# Tuning a minibinder against an Hsp90 activator-like protein

The target is an Activator of Hsp90 ATPase homologue 1/2-like C-terminal domain-containing protein from Archangiaceae: MTQASIGMGVARVEVEVTISAPRERVWRALVEEAGQWWPKDFYVGREPKGFVIEARPGGRVFEDWGGDAGALWYTVLVVEPPAVLEMAGHLTPAFGGPATTTVRLTLKEQGGETVVRVEDAVFGRVDENTSPRLREGWRTLMGSGGLKGHVEKKAP

The starting design is an 86-residue minibinder: GKKKEKKRYPFFVFYKGKWVKIYIEADDEEFEEVFEEILDLLDAVEYAKNKEEMKKYLKKIREVLKKNGLKAVIEIWKNNEIIEEI

A model of the two together, with the target as the first chain:
């Protein structure tokens, strides 16, 4: 069995999570409090100092390991507070690539709650398991183990 | 300078709801000697049909590293916890 080339394709997913909070609160948690909700098992580094989202065009979405060390997850492309964060990332072979991804997060206020929608498109090394993995990953990041859980943890 | 610096080279693979995290301790020359073989085995881990086969390939990674005198941390993570070490 010889691999002459890596199969290349596109995978797309959409995930929605409803968070019981106003959009402005959800937005602040998303872009300003990432170090508080980014799950430990999603960190690449063994001893990360934090996780940062610089919510501006050309901003970084990255793990801070101290000093000049870290891991860049995404570069920010579009920010329309409190509603839109669009970003792009690259996966090296060590992280399941080669691939490039574009991710668009949108926040829509609905009945006093916020619907967070994630659209993730991956171009490069993909197969039939890529979309399920992406969907599970984003549901974890946005769900009770991540952003949703963080925001909804509040005083009575 | 010219001194060889040991680093931790990370590999990060998602397998059926779990993160497999591998940190290889090596200098640049040592790492380059094993890099392609480790990537091939990581592909086998990622596409393993079941947990037993996935762990078989993780153990093969350990064997390759040991044969080359290299140490590594190999952890399986779920729900913010290490659930296994290989």
């Amino acid at each position: 069995m010889t691999q002459a080339s890596i199969g290349m394709g596109v995978a797309r997913v959409e995930v929605e999570v409803t968070i019981s909070a106003p959009r402005e609160r959800v937005w602040r948690a998303l872009v300003e409090e990432a170090g508080q909700w980014w799950p430990k098992d999603f960190y690449v580094g063994r001893e990360p100092k934090g996780f940062v989202i610089e919510a501006r065009p050309g901003g970084r979405v990255f793990e801070d390991w101290g000093g000049d060390a870290g891991a860049l997850w995404y570069t920010v492309l579009v920010v329309e507070p409190p509603a839109v964060l669009e970003m792009a990332g690259h996966l090296t072979p060590a992280f399941g690539g080669p691939a490039t991804t574009t991710v668009r997060l949108t926040l829509k206020e609905q009945g006093g709650e916020t619907v967070v929608r994630v659209e993730d498109a991956v171009f490069g090394r993909v197969d039939e398991n890529t979309s399920p993995r992406l969907r599970e990953g984003w549901r974890t990041l946005m769900g009770s183990g991540g952003l949703k859980g963080h925001v909804e943890k509040k005083a009575p | 300078g010219k001194k060889k610096e040991k680093k931790r080279y990370p590999f990060f693979v998602f397998y059926k709801g779990k993160w497999v995290k591998i940190y290889i301790e090596a200098d640049d020359e040592e790492f380059e000697e094993v890099f392609e073989e480790i990537l091939d085995l990581l592909d086998a881990v990622e596409y393993a049909k079941n947990k037993e086969e996935m762990k078989k390939y993780l153990k093969k990674i350990r064997e390759v590293l040991k044969k080359n005198g290299l140490k590594a941390v190999i952890e399986i993570w779920k729900n913010n916890e290490i659930i296994e070490e290989i």

The target site combines a largely hydrophobic patch (F42, Y43, V44, W73, P93, A94 and F95) with charged residues, including K40, D41, R46, R125 and R133. The binder meets it with three strands, its first helix and a loop.

Every structure and outcome here is computed by prediction, and no binding has been measured. Each design is compared with the reference, meaning the best design so far, initially the starting one.

## 1. L39V

Does predicted binding rise after L39V? No, it stays about flat.

L39, in the binder's first helix, rests against target P93, and valine keeps that contact. A smaller hydrophobic side chain seems sufficient, but it brings no gain and is not kept.

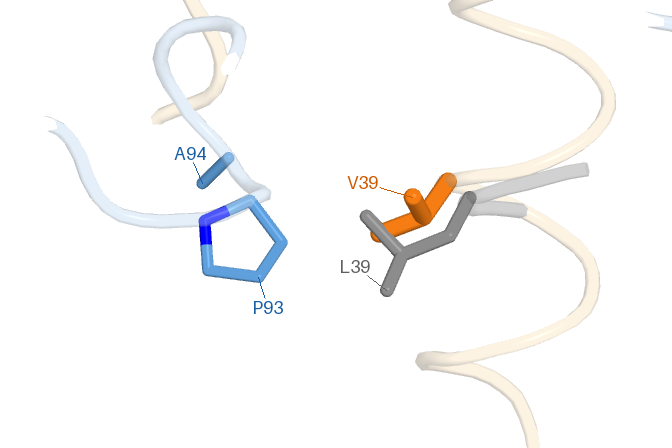
L39V beside target P93 and A94, with the old side chain gray, the new one orange and target residues blue. Throughout, dashed lines are the polar contacts of just the one model drawn; the text goes by what most predictions agree on, which may be fewer bonds.

## 2. N80R

Should N80R go into a round of affinity maturation? No, it is predicted to undermine binding.

The binder's loop residue N80 lies against target P39 and K40 and hydrogen-bonds to the backbone of K40 and D41. Arginine gives these up for a contact with target P48, and the whole binder shifts. Asparagine's short amide probably suits a spacing that the long arginine cannot match.

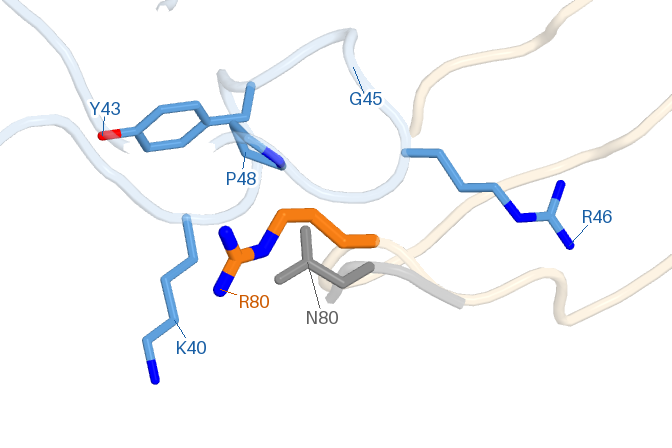
N80R near target K40, R46 and P48, with the old binder overlaid on the new pose.

## 3. L39N

Consider L39N: does it raise, lower or preserve modelled binding? It lowers it.

Asparagine loses the contact with target P93, while the binder's P10 and F12 lose some of their hydrophobic packing. Since valine is tolerated here, polarity is a likelier problem than size.

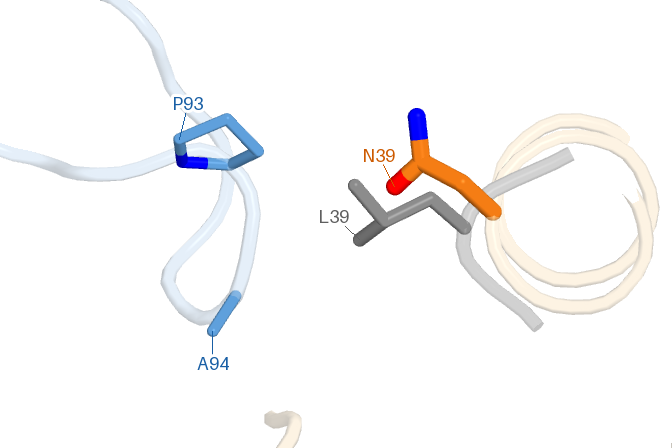
L39N beside target P93 and A94.

## 4. D43E and E46K

Is the design with D43E and E46K an upgrade or a downgrade? For predicted binding, it is a downgrade.

In the binder's first helix, D43 forms a salt bridge with target R125, and E46 with both R125 and R133. E43 keeps its bridge but sits near the similarly charged target D127. K46 pairs with that aspartate, yet brings a positive charge close to target R133. Repulsion plausibly contributes, though neither edit can be singled out.

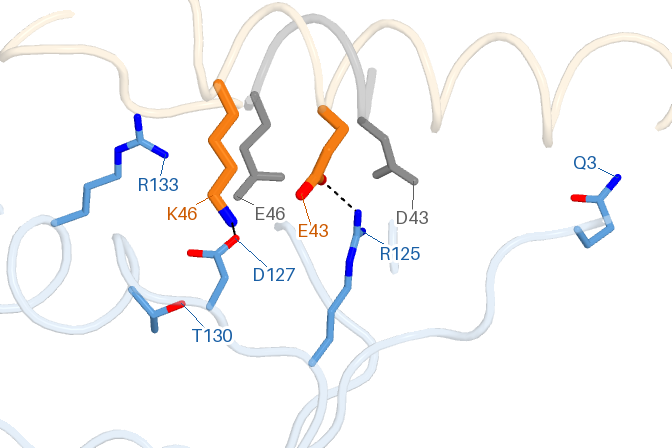
D43E and E46K among target R125, D127 and R133.

## 5. E75R

Does E75R reduce how well the binder holds the target? Yes, the predicted hold is greatly reduced.

E75, on the binder's third strand, forms a salt bridge with target R46. With arginine there, the binder cannot be placed reliably, so its new contacts are unknown. Turning an attraction into a repulsion is the likely cause.

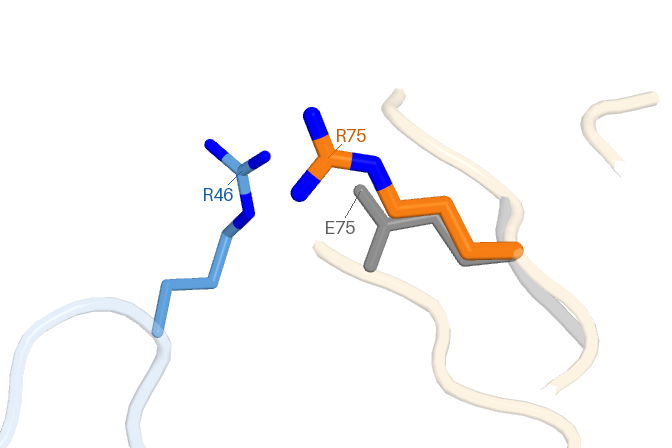
E75R and target R46, with the variant overlaid on the reference pose.

## 6. F14N, Y23N, L39F and E46D

Does computed binding rise after F14N, Y23N, L39F and E46D? No, it falls steeply.

In the reference, binder F14 lies against target R133 and E136, while binder Y23 touches target R46 and hydrogen-bonds to the backbone of V44. The other edits alter the partners of target P93, R125 and R133. No dependable pose emerges. Losing two aromatic rings may be costly, but the blame cannot be divided.

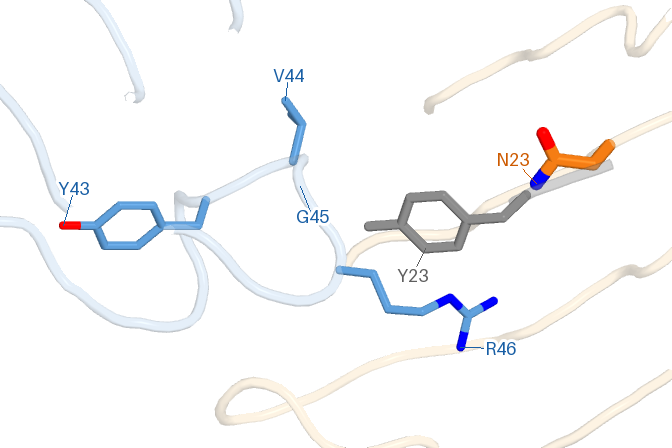
Y23N beside target Y43, V44, G45 and R46.

## 7. F12M, W19S, E46G and L65I

Should F12M, W19S, E46G and L65I go forward together? They are optional, as predicted binding is about unchanged, and the reference stays.

Binder M12 keeps much of phenylalanine's hydrophobic packing. S19, on the second strand, loses tryptophan's contact with target F42 but hydrogen-bonds to the backbone of target D41. Binder G46 gives up the salt bridges, and position 65, in the second helix, has no lasting target contact either way. Gains and losses may be cancelling.

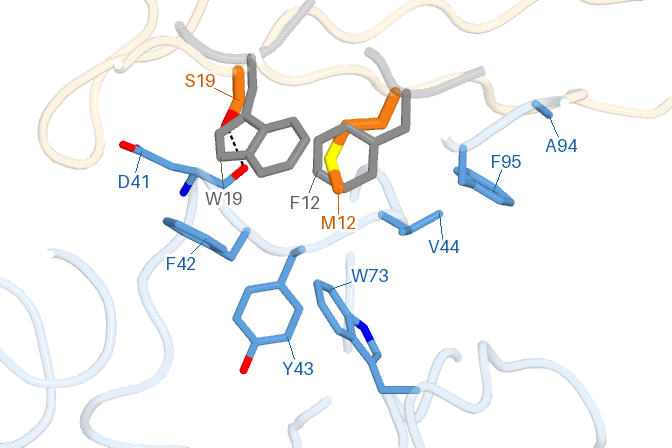
F12M and W19S with target D41, F42, V44, W73 and F95.

## 8. F12M

Consider F12M alone: does it raise, lower or preserve predicted binding? It raises it, and this design becomes the reference.

On the binder's first strand, M12 still contacts target F42, Y43, V44 and F95, though no longer W73, and retains the backbone hydrogen bond with target A94. Binder L42 now reaches A94 too. Flexible methionine may fit the patch more easily than a rigid ring does.

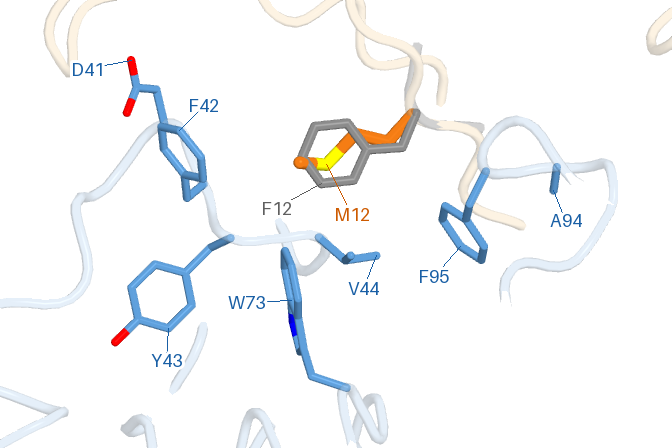
F12M among target F42, Y43, V44, W73, A94 and F95.

## 9. K21R and L42F

Is the design with K21R and L42F an upgrade or a downgrade? It is a downgrade in modelled binding.

On the binder's second strand, R21 repeats lysine's hydrogen bonds to the backbone of target D41 and Y43. At binder position 42, leucine's packing against target A94 gives way to a ring that only grazes P93 and A94. That looser fit may explain the loss, although the edits are not separated.

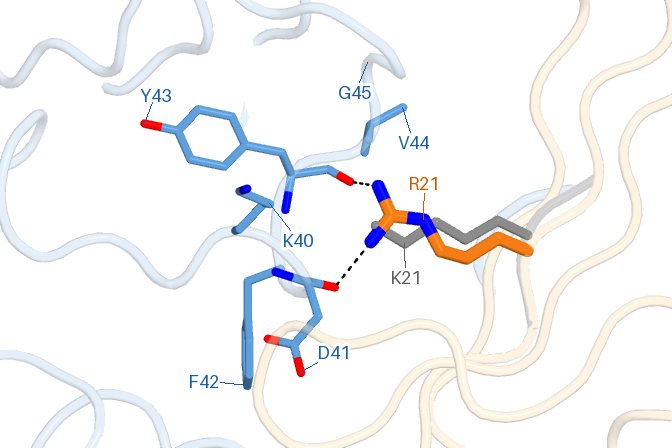
K21R beside the target stretch from K40 to G45.

## 10. M12Q, F14L, V73H and N80V

Do M12Q, F14L, V73H and N80V loosen the binder's hold? Yes, the expected hold is far weaker.

The replaced residues touch the target's hydrophobic patch, R133, R46 and the backbone around D41, respectively. The new pose is too uncertain to read. A polar glutamine in the patch and the loss of the binder's N80 amide are both reasonable suspects.

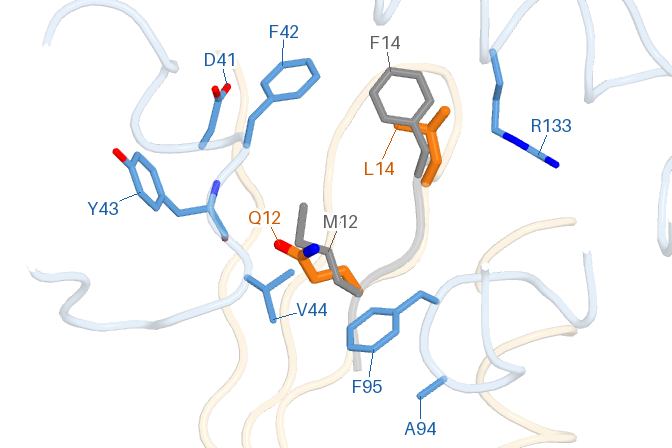
M12Q and F14L near target F42, V44, F95 and R133, with the variant overlaid on the reference pose.

## 11. F14L

Does predicted binding rise after F14L alone? No, it stays about level, and the edit is not kept.

Leucine, on the binder's first strand, holds the contact with target R133 and drops the one with E136. The ring appears dispensable, so F14L by itself is unlikely to explain the previous result.

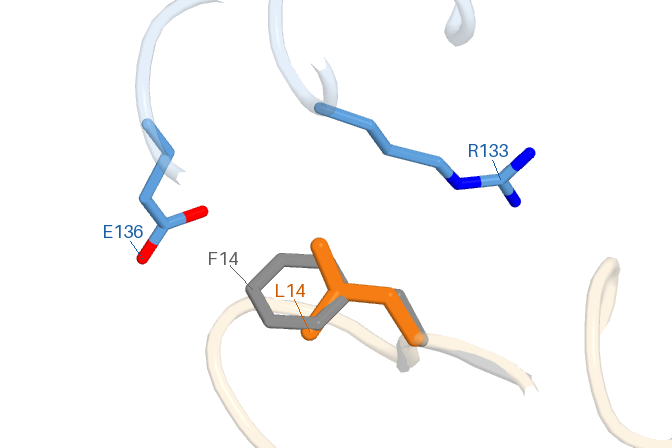
F14L beside target R133 and E136.

## 12. F11M, F14M, L42Y and E75Q

Should F11M, F14M, L42Y and E75Q go into affinity maturation? Yes, together they are predicted to boost binding, and all four enter the reference.

Binder M11 and M14 keep their contacts with target A94 and R133, respectively. Binder Y42 adds a hydrogen bond to the backbone of A94, something leucine's side chain cannot offer. Binder F35 now settles against target P93 and A94 as L39 lets go. Q75 loses the salt bridge with target R46, so the combined gains apparently outweigh any cost of that loss.

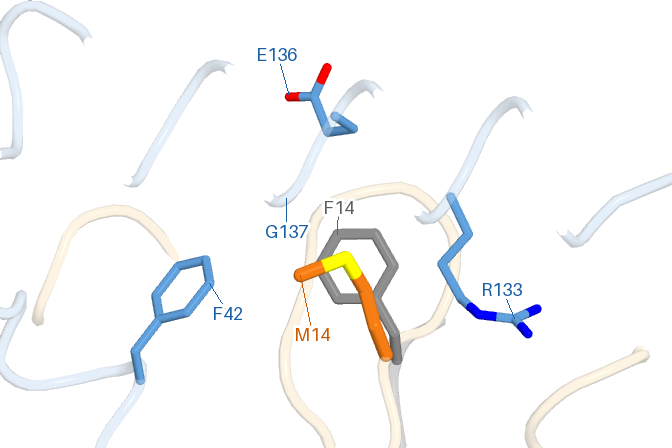
F14M with target F42, R133, E136 and G137.

## 13. Y47V and Q75E

Consider Y47V with Q75E: do they raise, lower or preserve computed binding? They raise it, and both are carried forward.

Binder E75 restores the salt bridge with target R46. In the first helix, Y47 lies against target R125 and D127, whereas valine only brushes D127 and N129. The recovered charge pair is the more obvious explanation, but neither edit is tested alone.

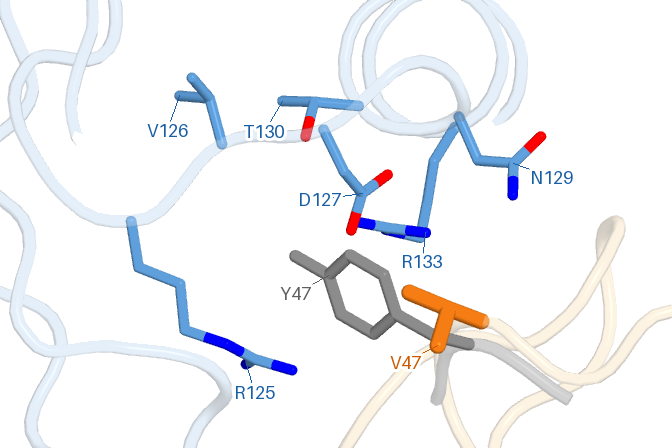
Y47V near target R125, D127, N129 and R133.

## 14. Y9H, M14Q, Y42L and E46G

Is the design with Y9H, M14Q, Y42L and E46G an upgrade or a downgrade? It is a large downgrade in predicted binding.

Binder L42 loses tyrosine's packing and hydrogen bond at target A94. Binder G46 trades salt bridges with target R125 and R133 for a backbone hydrogen bond to R133. On the first strand, Q14 still touches that arginine and adds a backbone hydrogen bond, while position 9 has no stable contact either way. The losses at positions 42 and 46 may matter together, although design 7 tolerates E46G in different company.

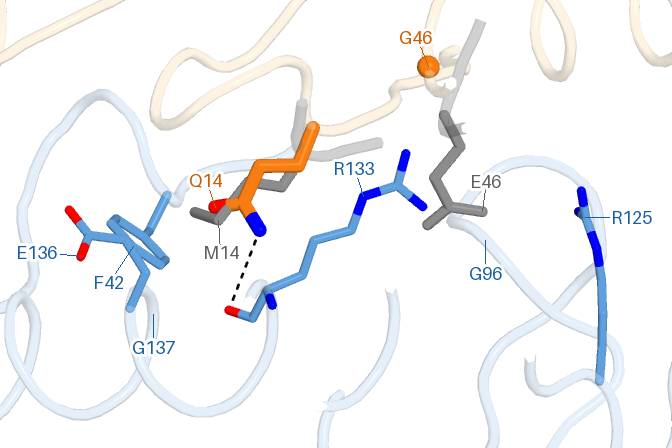
E46G and M14Q with target F42, R125, R133 and E136.

## 15. M11F and D43H

Do M11F and D43H reduce the binder's grip? Yes, the modelled grip weakens.

Binder H43 still touches target R125 but lacks aspartate's salt bridge and backbone hydrogen bond. Binder F11 contacts target A94 as methionine does, while binder F35 leaves P93 and A94. Either the lost charge or the altered packing could be responsible.

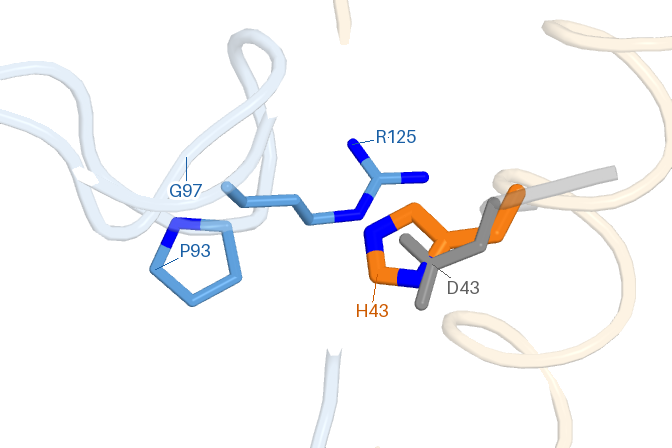
D43H beside target P93, G97 and R125.

## 16. D40E

Does predicted binding rise after D40E? No, it falls.

Neither acid at this position in the binder's first helix makes lasting contact with the target, so local contacts do not explain the result. Elsewhere, binder M12 exchanges target W73 for F42, and binder F35 loses target P93 and A94 while L39 regains P93. The effect may be indirect.

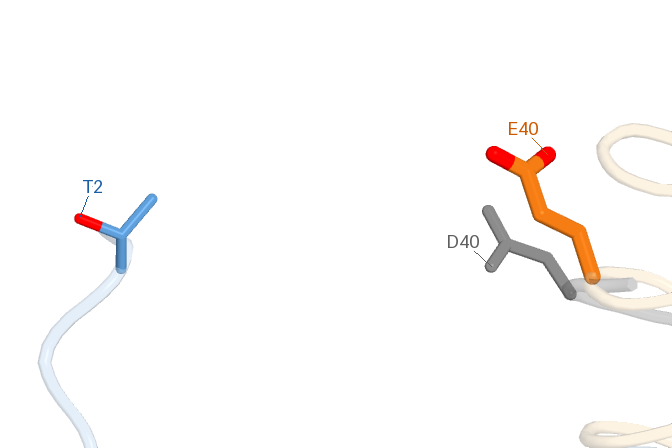
D40E and target T2.

## 17. M11F

Should M11F go forward on its own? No, it is expected to undermine binding.

Both side chains touch target A94, but the binder's M12, F35 and L39 rearrange their contacts as in designs 15 and 16. Methionine may leave room for better packing nearby, though D40E shows that the rearrangement does not require a ring here. Since M11F is unfavorable alone, the loss in design 15 cannot be pinned on D43H.

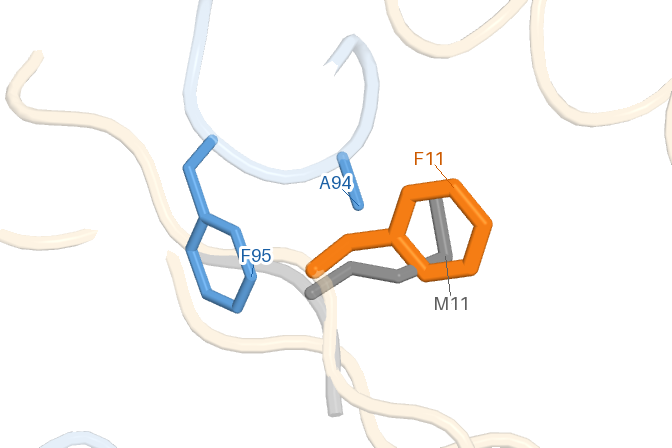
M11F beside target A94 and F95.

## What the target wants from a binder

The best overall is design 13, predicted to bind far better than the start and differing from it by F11M, F12M, F14M, L42Y and Y47V: GKKKEKKRYPMMVMYKGKWVKIYIEADDEEFEEVFEEILDLYDAVEVAKNKEEMKKYLKKIREVLKKNGLKAVIEIWKNNEIIEEI

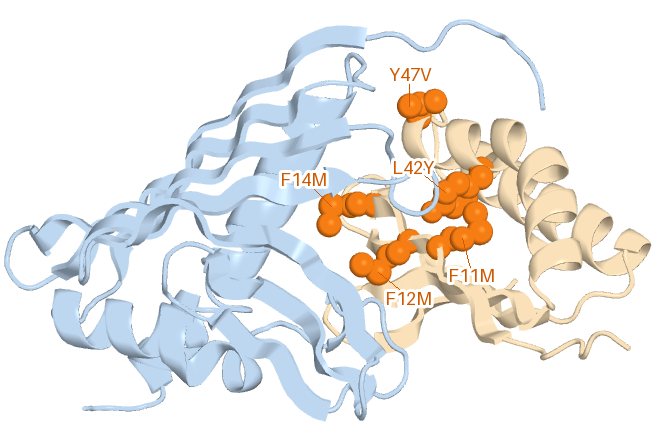
The final complex, with the target pale blue, the binder pale orange and side chains that differ from the start as orange spheres.

The predictions favor flexible hydrophobic side chains on the binder's first strand. Methionine beats phenylalanine at positions 11 and 12 in single edits, and position 14 accepts phenylalanine, leucine or methionine against target R133. Binder Y42 and F35 cover the target's P93 and A94 loop in the best designs, although their individual contributions are not isolated.

Around this core, the favored design sets acids against the target's arginines: E75 against R46, D43 against R125, and E46 against R125 and R133. It also retains binder K21, Y23 and N80, which hydrogen-bond to the target backbone, with a short amide favored at position 80.

The predictions argue most clearly against a positive charge at binder position 75. They also disfavor arginine at 80, asparagine at 39, glutamate at 40 and, on evidence from paired edits only, lysine at 46 and phenylalanine at 42.